# Reading the interface of a minibinder for antitoxin HicB

The target was antitoxin HicB from Austwickia chelonae, possibly a single domain of it, and the binder had 65 residues.

Target sequence: MNQSTLSVIAKRWRRGWELHIDGYGVTQSRTLDQESVVREVRDYVTLETGVPCTADMNLAIDLGGYEAQVKAAQEATELAALATQRAATQAREVAVELRSMGLSVTDSAAVMGVSRGRISQLVR

Starting binder: MYFIFEHKGKRYRATAFRESDLEHIKRILEDHLEELSEEELEVLIQRFEENRGGRVSIEEIDEEQ

Structure prediction before any mutation:
Amino acid sequence: MNQSTLSVIAKRWRRGWELHIDGYGVTQSRTLDQESVVREVRDYVTLETGVPCTADMNLAIDLGGYEAQVKAAQEATELAALATQRAATQAREVAVELRSMGLSVTDSAAVMGVSRGRISQLVR
Amino acid sequence: MYFIFEHKGKRYRATAFRESDLEHIKRILEDHLEELSEEELEVLIQRFEENRGGRVSIEEIDEEQ
Repeated sequence: MNQSTLSVIAKRWRRGWELHIDGYGVTQSRTLDQESVVREVRDYVTLETGVPCTADMNLAIDLGGYEAQVKAAQEATELAALATQRAATQAREVAVELRSMGLSVTDSAAVMGVSRGRISQLVR
Repeated sequence: MYFIFEHKGKRYRATAFRESDLEHIKRILEDHLEELSEEELEVLIQRFEENRGGRVSIEEIDEEQ
């Protein structure tokens, strides 16, 4: 029975992908969605071994070095989301403090440059 | 492929189809985890999952897992 994680490398080939399965061989997939890749790899291993393959797998995609650019773009959006959340937290803290000082919703909104409704949301 | 991490007494499992996704996520967590609030971690988890089309899952788990 297959009990280890299969290592698979997808290499671009014409308009599809070669799936190189470490320890087995090469099969193909039209697309890289997880469902298609898992099915194609498991089908190949099942035929090779004669028993149904239920193994998990790890997929690496060979983009000729462009993988780093993809990861950098992803990281940038992840850090931006964190920064946006921190800004929202800070705005909430400021609004709460202004209200605790005794400023009205109207005056708090004027100080922060936002609508009165926004102040109500921030202090909720 | 998965790894487990802790944040403020809670345990999480990060599971991914691609090893490079786990390596990336682990690195960002190592840089920030100690300073993240629980709300900030939720935001970051959501973005990790969105950027990978749901091929990554990060879920809180029980200690016994």

The site had two parts. A target helix running from Lys71 to Arg86, rich in charged and polar side chains, faced the binder's two helices. A target strand, Met57 to Ile61, and nearby Gln34 and Val37 formed a more hydrophobic patch facing the binder's loop around position 17.

All structures and binding effects described here are computational predictions, not measurements. Each step made substitutions in the baseline, the best design up to that point. Substituted residues always belong to the binder, and the partners they touched belong to the target.

## Step 1: Glu39Ile/Leu44Phe

In the binder's second helix, Glu39 hydrogen-bonded to target Gln85, and Leu44 lay against Glu78. Predicted binding was greatly reduced, and no reliable complex emerged. Isoleucine cannot make that hydrogen bond, and phenylalanine may have been too bulky.

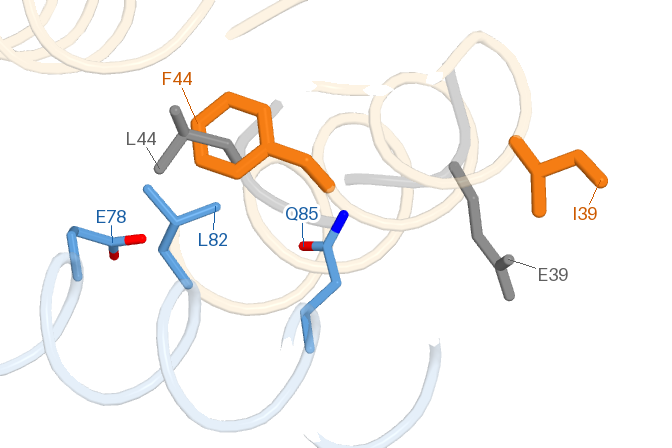
Glu39Ile/Leu44Phe near target Glu78, Leu82 and Gln85, with old side chains gray, new ones orange and target residues blue. Only one of the repeated predictions is pictured each time, with dashes for its possible hydrogen bonds; a bond that most other predictions lack is treated as absent in the text.

## Step 2: Phe17Met/Arg18Asn

Phe17 covered target Gln34, Val37, Val38, Met57 and Leu59, pairing with Leu59 through the backbone. Arg18 touched Leu59 and Ile61, close to the likewise positive Lys71. Predicted binding was essentially unchanged, so the baseline stayed. Met17 kept the ring's partners, suggesting that another large hydrophobic side chain could serve. Asn18 traded packing for a hydrogen bond to the Leu59 backbone.

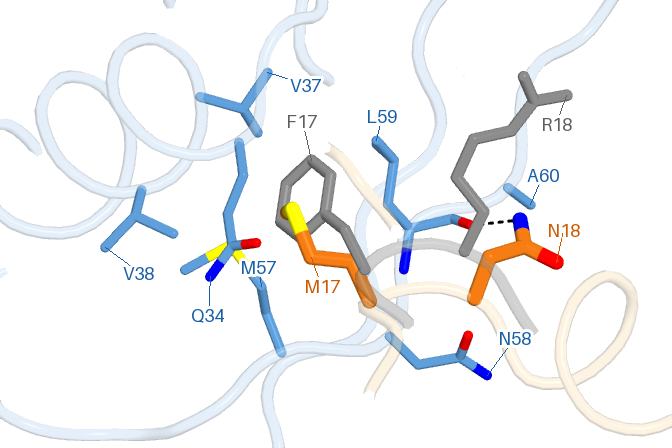
Phe17Met/Arg18Asn beside target Gln34, Val37, Val38 and Met57 to Ala60.

## Step 3: Arg18Ile/Glu19Gln/Leu36Trp/Glu39Ser

Arg18 rested on the target strand, Glu19 hydrogen-bonded to Asn58, Leu36 touched Leu82, and Glu39 bonded to Gln85. This variant was expected to be a weaker binder. Each new residue found a partner: Ile18 met Ile61, Gln19 the Leu59 backbone, Trp36 Leu82, and Ser39 Gln85. The cost may have come elsewhere, since binder His24 lost its bond to Glu78, His32 its contact with Leu79, and Glu35 its salt bridge with Arg86.

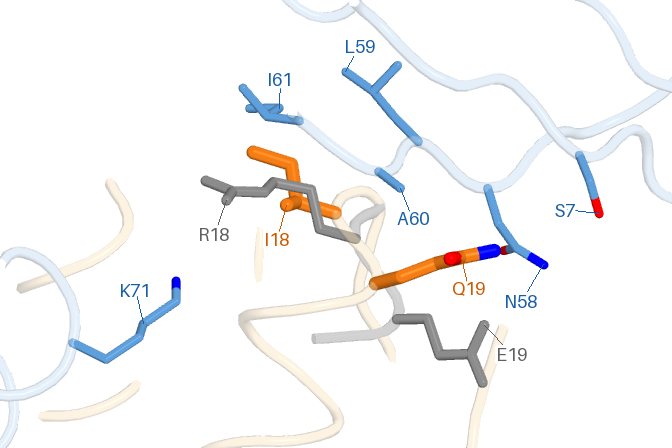
Arg18Ile/Glu19Gln with target Asn58 to Ile61 and Lys71.

## Step 4: Met1Phe/Arg18Asp/His24Phe/Glu40Arg

Met1 touched target Asn58, and Arg18 touched Leu59 and Ile61. His24 lay against Lys71 and Glu75 and hydrogen-bonded to Glu78, while Glu40 packed against Leu82 and formed a salt bridge with Arg86. The set was expected to reduce affinity sharply, and the binder's placement became uncertain. Arg40 would face a like charge and Phe24 could not bond to Glu78, both plausible causes.

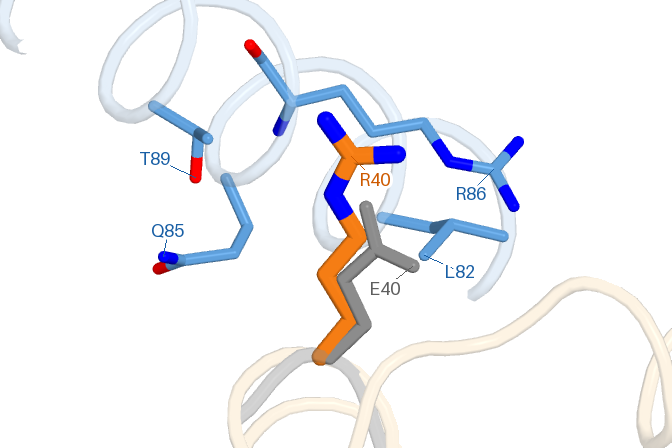
Glu40Arg overlaid on the baseline pose, near target Leu82, Gln85 and Arg86.

## Step 5: Arg27Lys/Glu40Trp/Asn51Asp/Arg52Lys

Arg27, Glu40 and Arg52 formed salt bridges with target Glu75, Arg86 and Glu78, respectively. Asn51 hydrogen-bonded to Gln74, Thr77 and Glu78. A far weaker binder was expected, with no dependable model of the complex. The lysines conserved charge, but Trp40 removed the partner of Arg86, and Asp51 probably put a negative charge beside Glu78.

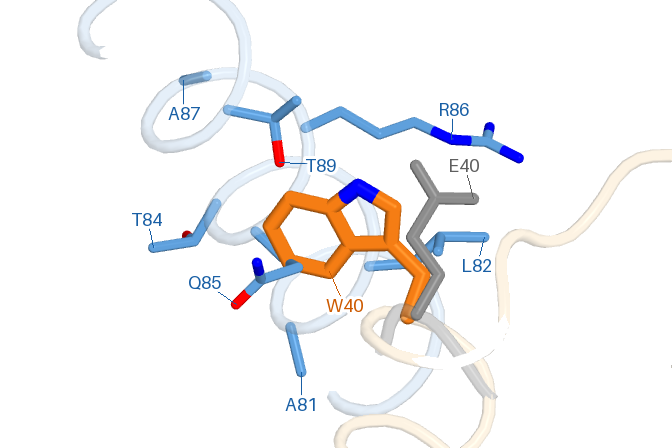
Glu40Trp overlaid on the baseline pose, near target Leu82, Gln85 and Arg86.

## Step 6: Arg18Lys/Phe48Asp

Arg18 sat on target Leu59 and Ile61, and Phe48 lay against Glu78. Predicted binding was severely reduced, leaving no trustworthy pose. Asp48 was the likelier cause, as it replaced a nonpolar ring with an acid next to another acid.

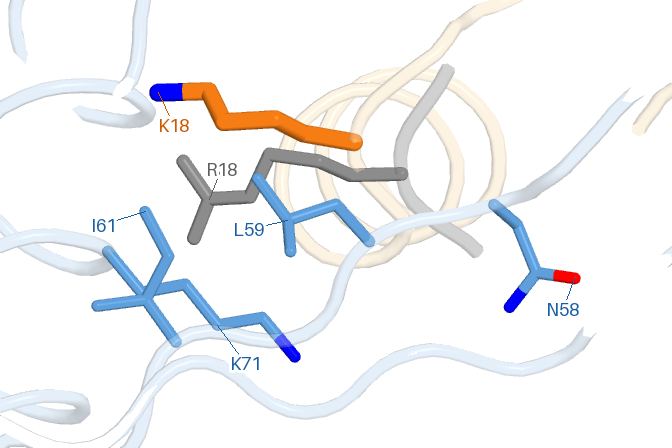
Arg18Lys near target Leu59, Ile61 and Lys71.

## Step 7: Arg18Val/Arg47Ser

Arg18 lay on the target strand near Lys71, and Arg47 reached across Glu78 and Ala81. The pair was expected to enhance affinity and became the baseline. Val18 touched Ile61, Ser47 still touched Glu78, and binder Glu19 gained a backbone hydrogen bond with Leu59. Binder Asp21 lost its salt bridge with Lys71, and His24 its bond to Glu78. Shorter, neutral side chains may have let the loop settle onto the strand, though neither substitution could be credited alone.

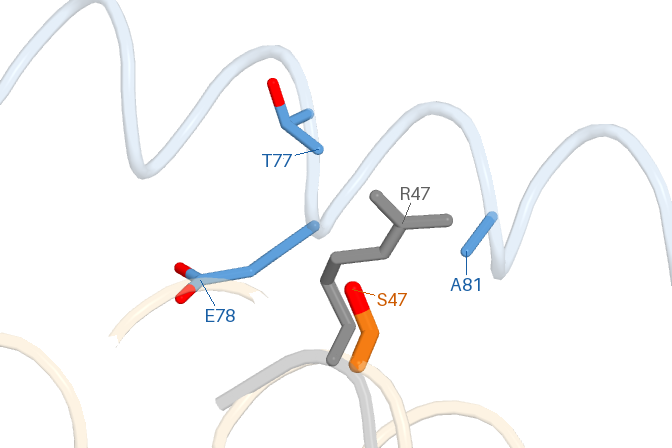
Arg47Ser beside target Thr77, Glu78 and Ala81.

## Step 8: Leu36Trp/Phe48Tyr

Leu36, between the binder's helices, touched target Leu82, and Phe48 touched Glu78. This design was expected to be a much weaker binder and could not be placed confidently. Trp36 had been compatible with a defined complex in step 3, which cast some suspicion on the added hydroxyl of Tyr48.

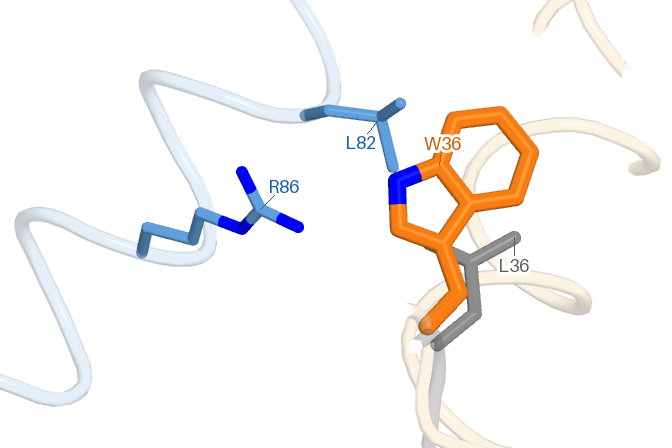
Leu36Trp near target Leu82 and Arg86.

## Step 9: Phe17Tyr/Glu19Tyr/Val43Thr/Arg52Thr

Phe17 covered the target's hydrophobic patch, and Glu19 touched Asn58 and the Leu59 backbone. Val43 lay against Ala81 and Gln85, while Arg52 bonded to Gln74 and Glu78. Predicted binding was improved, and all these substitutions were carried into the new baseline.

Tyr19 spread across Asn58, Leu59 and Ala60 and hydrogen-bonded to target Ser7. Thr43 kept Ala81 and added a hydrogen bond to Gln85. Binder Asp21 and His24 recovered their bonds to Lys71 and Glu78. These gains apparently outweighed Tyr17 leaving Val37 and Val38, and Thr52 making no lasting contact.

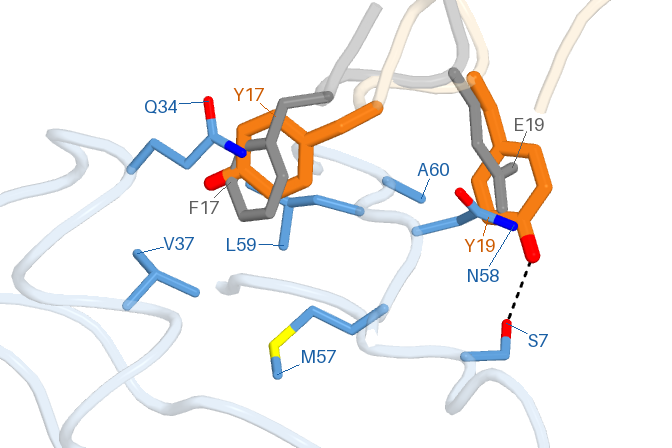
Phe17Tyr/Glu19Tyr with target Ser7, Gln34, Val37 and Met57 to Ala60.

## Step 10: Tyr19Phe/Phe48Ala

Tyr19 linked target Ser7 to the strand around Leu59, and Phe48 rested on Glu78. The substitutions were expected to reduce affinity substantially. Phe19 lost the Ser7 bond and the packing on Leu59, Ala48 only grazed Glu78, and binder Arg27 lost its salt bridge with Glu75. Both parts of the interface seemed to suffer, despite new bonds from binder Tyr17 to the target backbone.

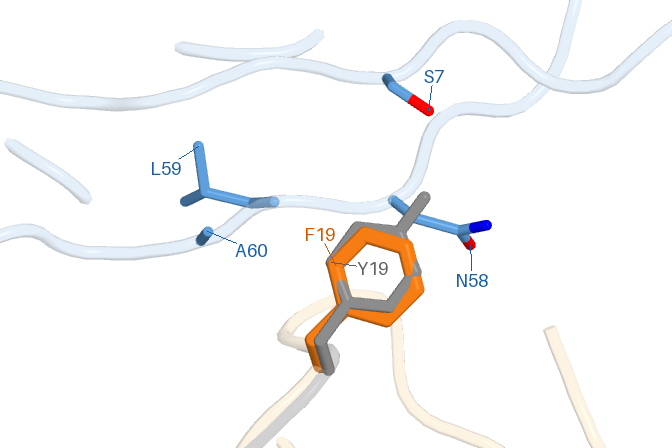
Tyr19Phe beside target Ser7, Asn58, Leu59 and Ala60.

## Step 11: Met1Ser/His24Asn

Met1 touched target Asn58. His24 sat among Lys71, Glu75 and Glu78, hydrogen-bonding to the last. Predicted binding was strongly reduced, with no well-defined complex. Both replacements were smaller, and asparagine may have been unable to fill the space of the histidine ring.

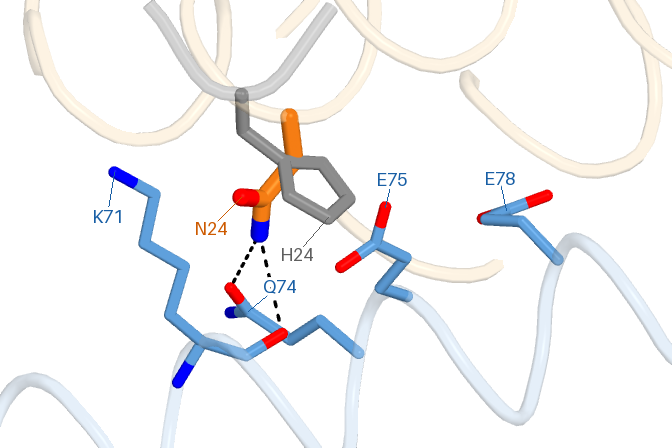
His24Asn among target Lys71, Gln74, Glu75 and Glu78.

## Step 12: Arg27Ala/Leu44Phe

Arg27 paired with target Glu75, and Leu44 touched Glu78. The result was expected to be a far weaker binder, and its pose was unresolved. Alanine could not form the salt bridge, and Phe44, as in step 1, may have crowded the interface.

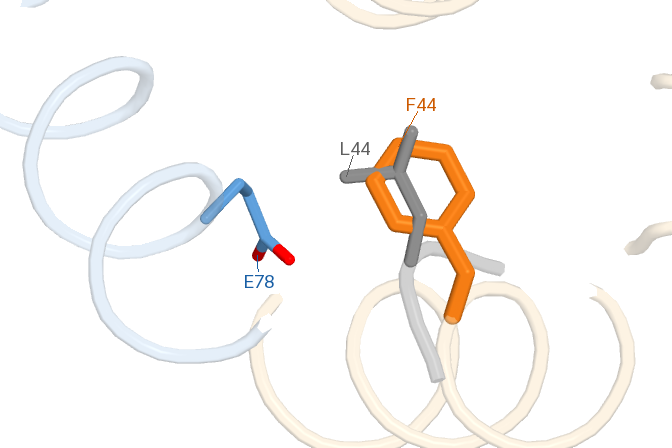
Leu44Phe next to target Glu78.

## Step 13: Met1Asn/Tyr17Ser/Val18Ser/Thr43Val

Met1, Tyr17 and Val18 together covered much of the target strand, and Thr43 bonded to Gln85. These changes were expected to reduce affinity greatly. Asn1, Ser17 and Ser18 only brushed the strand, and binder Tyr19 lost its hold on Ser7 and Leu59. Val43 still touched Ala81 and Gln85, as it had in earlier baselines, so the loss of strand coverage was the likelier explanation.

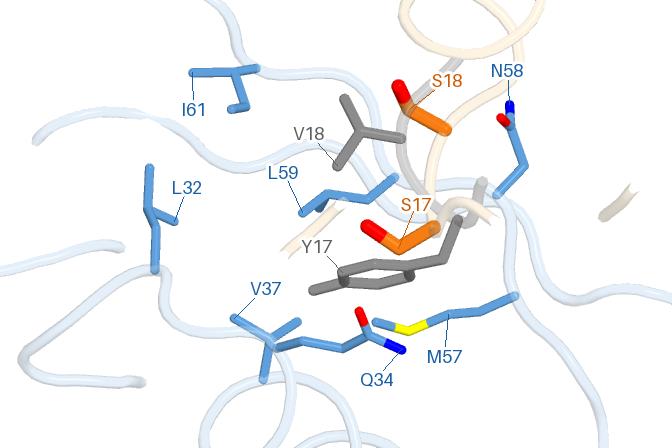
Tyr17Ser/Val18Ser near target Gln34, Met57, Leu59 and Ile61.

## Step 14: Val18Ile/Glu40Phe

Val18 touched target Leu59 and Ile61, while Glu40 engaged Leu82 and Arg86. Predicted binding was heavily reduced, and no convincing complex formed. Ile18 added only a methylene group, whereas Phe40 removed the charge facing Arg86 and probably mattered more.

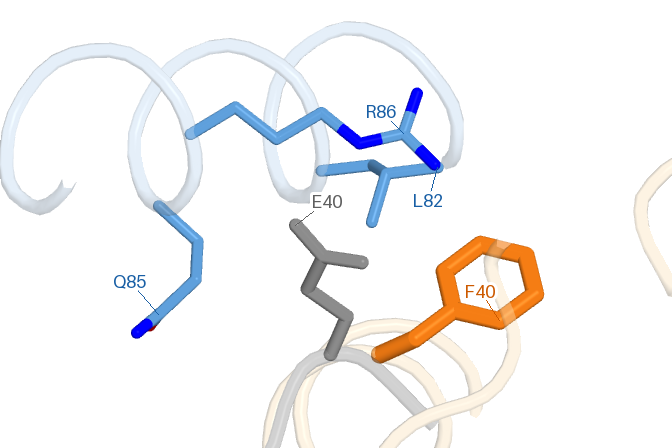
Glu40Phe overlaid on the baseline pose, near target Leu82, Gln85 and Arg86.

## Step 15: Glu35Gln/Ser47Ala

Glu35 formed a salt bridge with target Arg86, and Ser47 touched Glu78. Predicted binding was about the same, and the baseline was retained. Gln35 hardly reached Arg86, while Ala47 kept the Glu78 contact. That salt bridge and the serine hydroxyl both appeared dispensable.

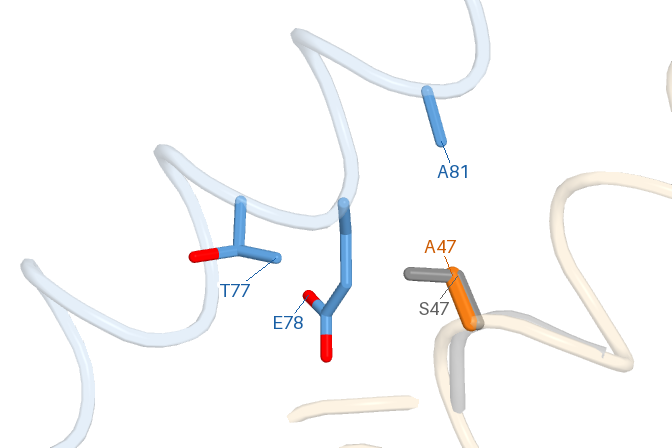
Ser47Ala beside target Thr77, Glu78 and Ala81.

## Step 16: Val18Asn/Ile28Phe/Glu40Asp/Ser47Val

Val18 lay on the target strand, Ile28 on Glu75 and Ser47 on Glu78, and Glu40 paired with Arg86. A much weaker binder was expected, with no reliable placement. Added bulk at 28 and 47 or a shorter acid at 40 could have contributed, but there were no dependable contacts to decide among them.

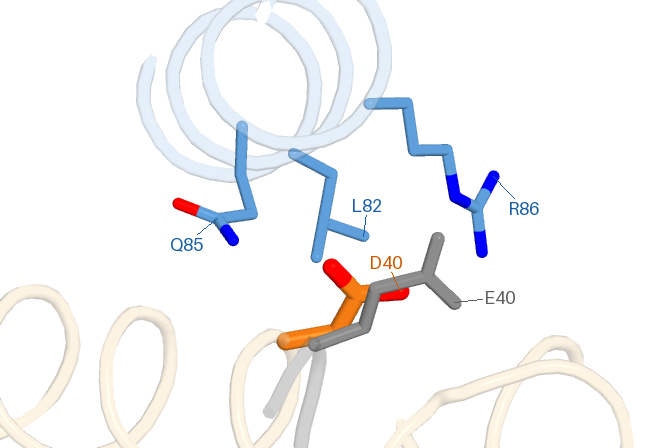
Glu40Asp near target Leu82, Gln85 and Arg86.

## Step 17: Thr43Ser/Leu44Arg

Thr43 touched target Ala81 and bonded to Gln85, and Leu44 lay against Glu78. The pair was expected to reduce affinity drastically, and the complex was poorly defined. Although arginine complements Glu78 in charge, this position may have needed a compact nonpolar side chain. Ser43 also gave up a methyl group.

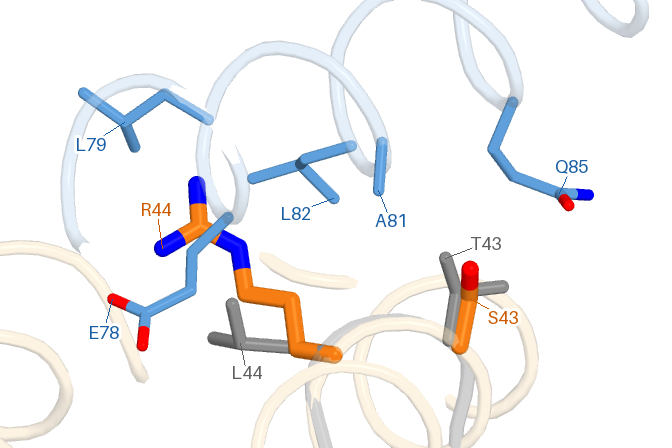
Thr43Ser/Leu44Arg overlaid on the baseline pose, near target Glu78, Ala81 and Gln85.

## Step 18: Tyr17Phe/Glu40Asp

Tyr17 touched target Gln34, Met57 and Leu59, and Glu40 engaged Leu82 and Arg86. Predicted binding was greatly reduced. Phe17 regained Val37 and Val38, but Asp40 turned to Gln85 and lost both Leu82 and Arg86. Binder Asn51 also lost a backbone bond to Gln74. Since Phe17 had served in earlier baselines, the short reach of aspartate was the more probable cause.

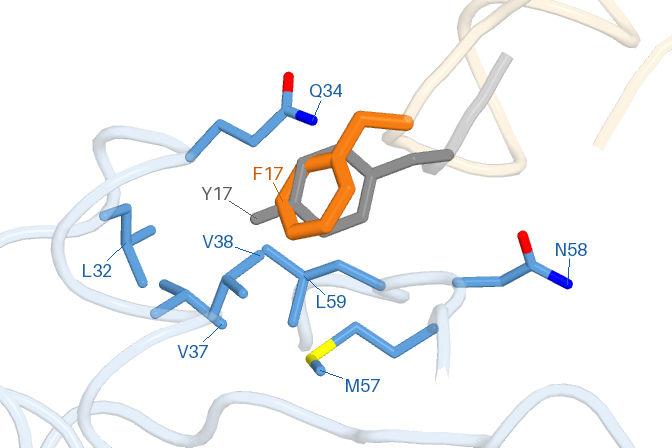
Tyr17Phe near target Gln34, Val37, Val38, Met57 and Leu59.

## The final design

The best design came from step 9 and carried Phe17Tyr/Arg18Val/Glu19Tyr/Val43Thr/Arg47Ser/Arg52Thr. It was expected to be a far stronger binder than the start, and its interface was predicted with confidence.

Final binder: MYFIFEHKGKRYRATAYVYSDLEHIKRILEDHLEELSEEELETLIQSFEENTGGRVSIEEIDEEQ

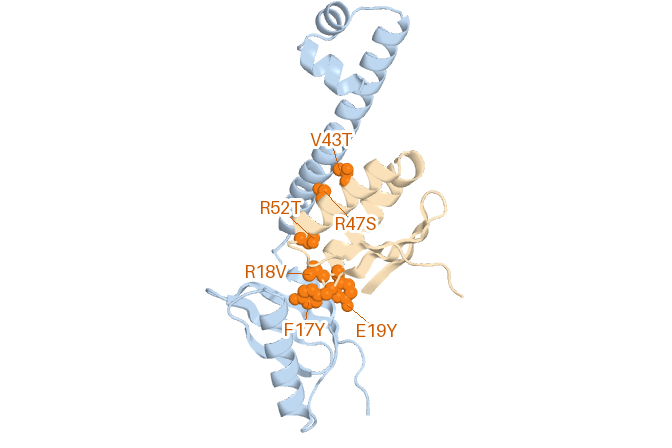
The final complex, with the target pale blue, the binder pale orange and side chains that differ from the start as orange spheres.

## What this target wants from a binder

No substitution was tested alone, so these preferences are inferences. Along the target strand, the predictions favored a large hydrophobic or aromatic residue at binder position 17, valine at 18, and a tyrosine at 19 that reached Ser7, with backbone pairing to Leu59. Shrinking both 17 and 18 to serine was disfavored.

Along the target helix, they favored glutamate at binder position 40, with the charge and length to engage both Leu82 and Arg86. They also favored keeping His24, Leu44 and Phe48 around target Glu78, and Arg27 opposite Glu75. Threonine at 43 suited Ala81 and Gln85, and serine or alanine sufficed at 47. The salt bridges from positions 35 and 52 appeared optional.

The changes to avoid were replacements at binder positions 24, 40, 44 and 48, including ones as mild as Glu40Asp or Phe48Tyr. Every variant that altered one of them was predicted to bind far more weakly, as was every variant that replaced Met1 or Arg27.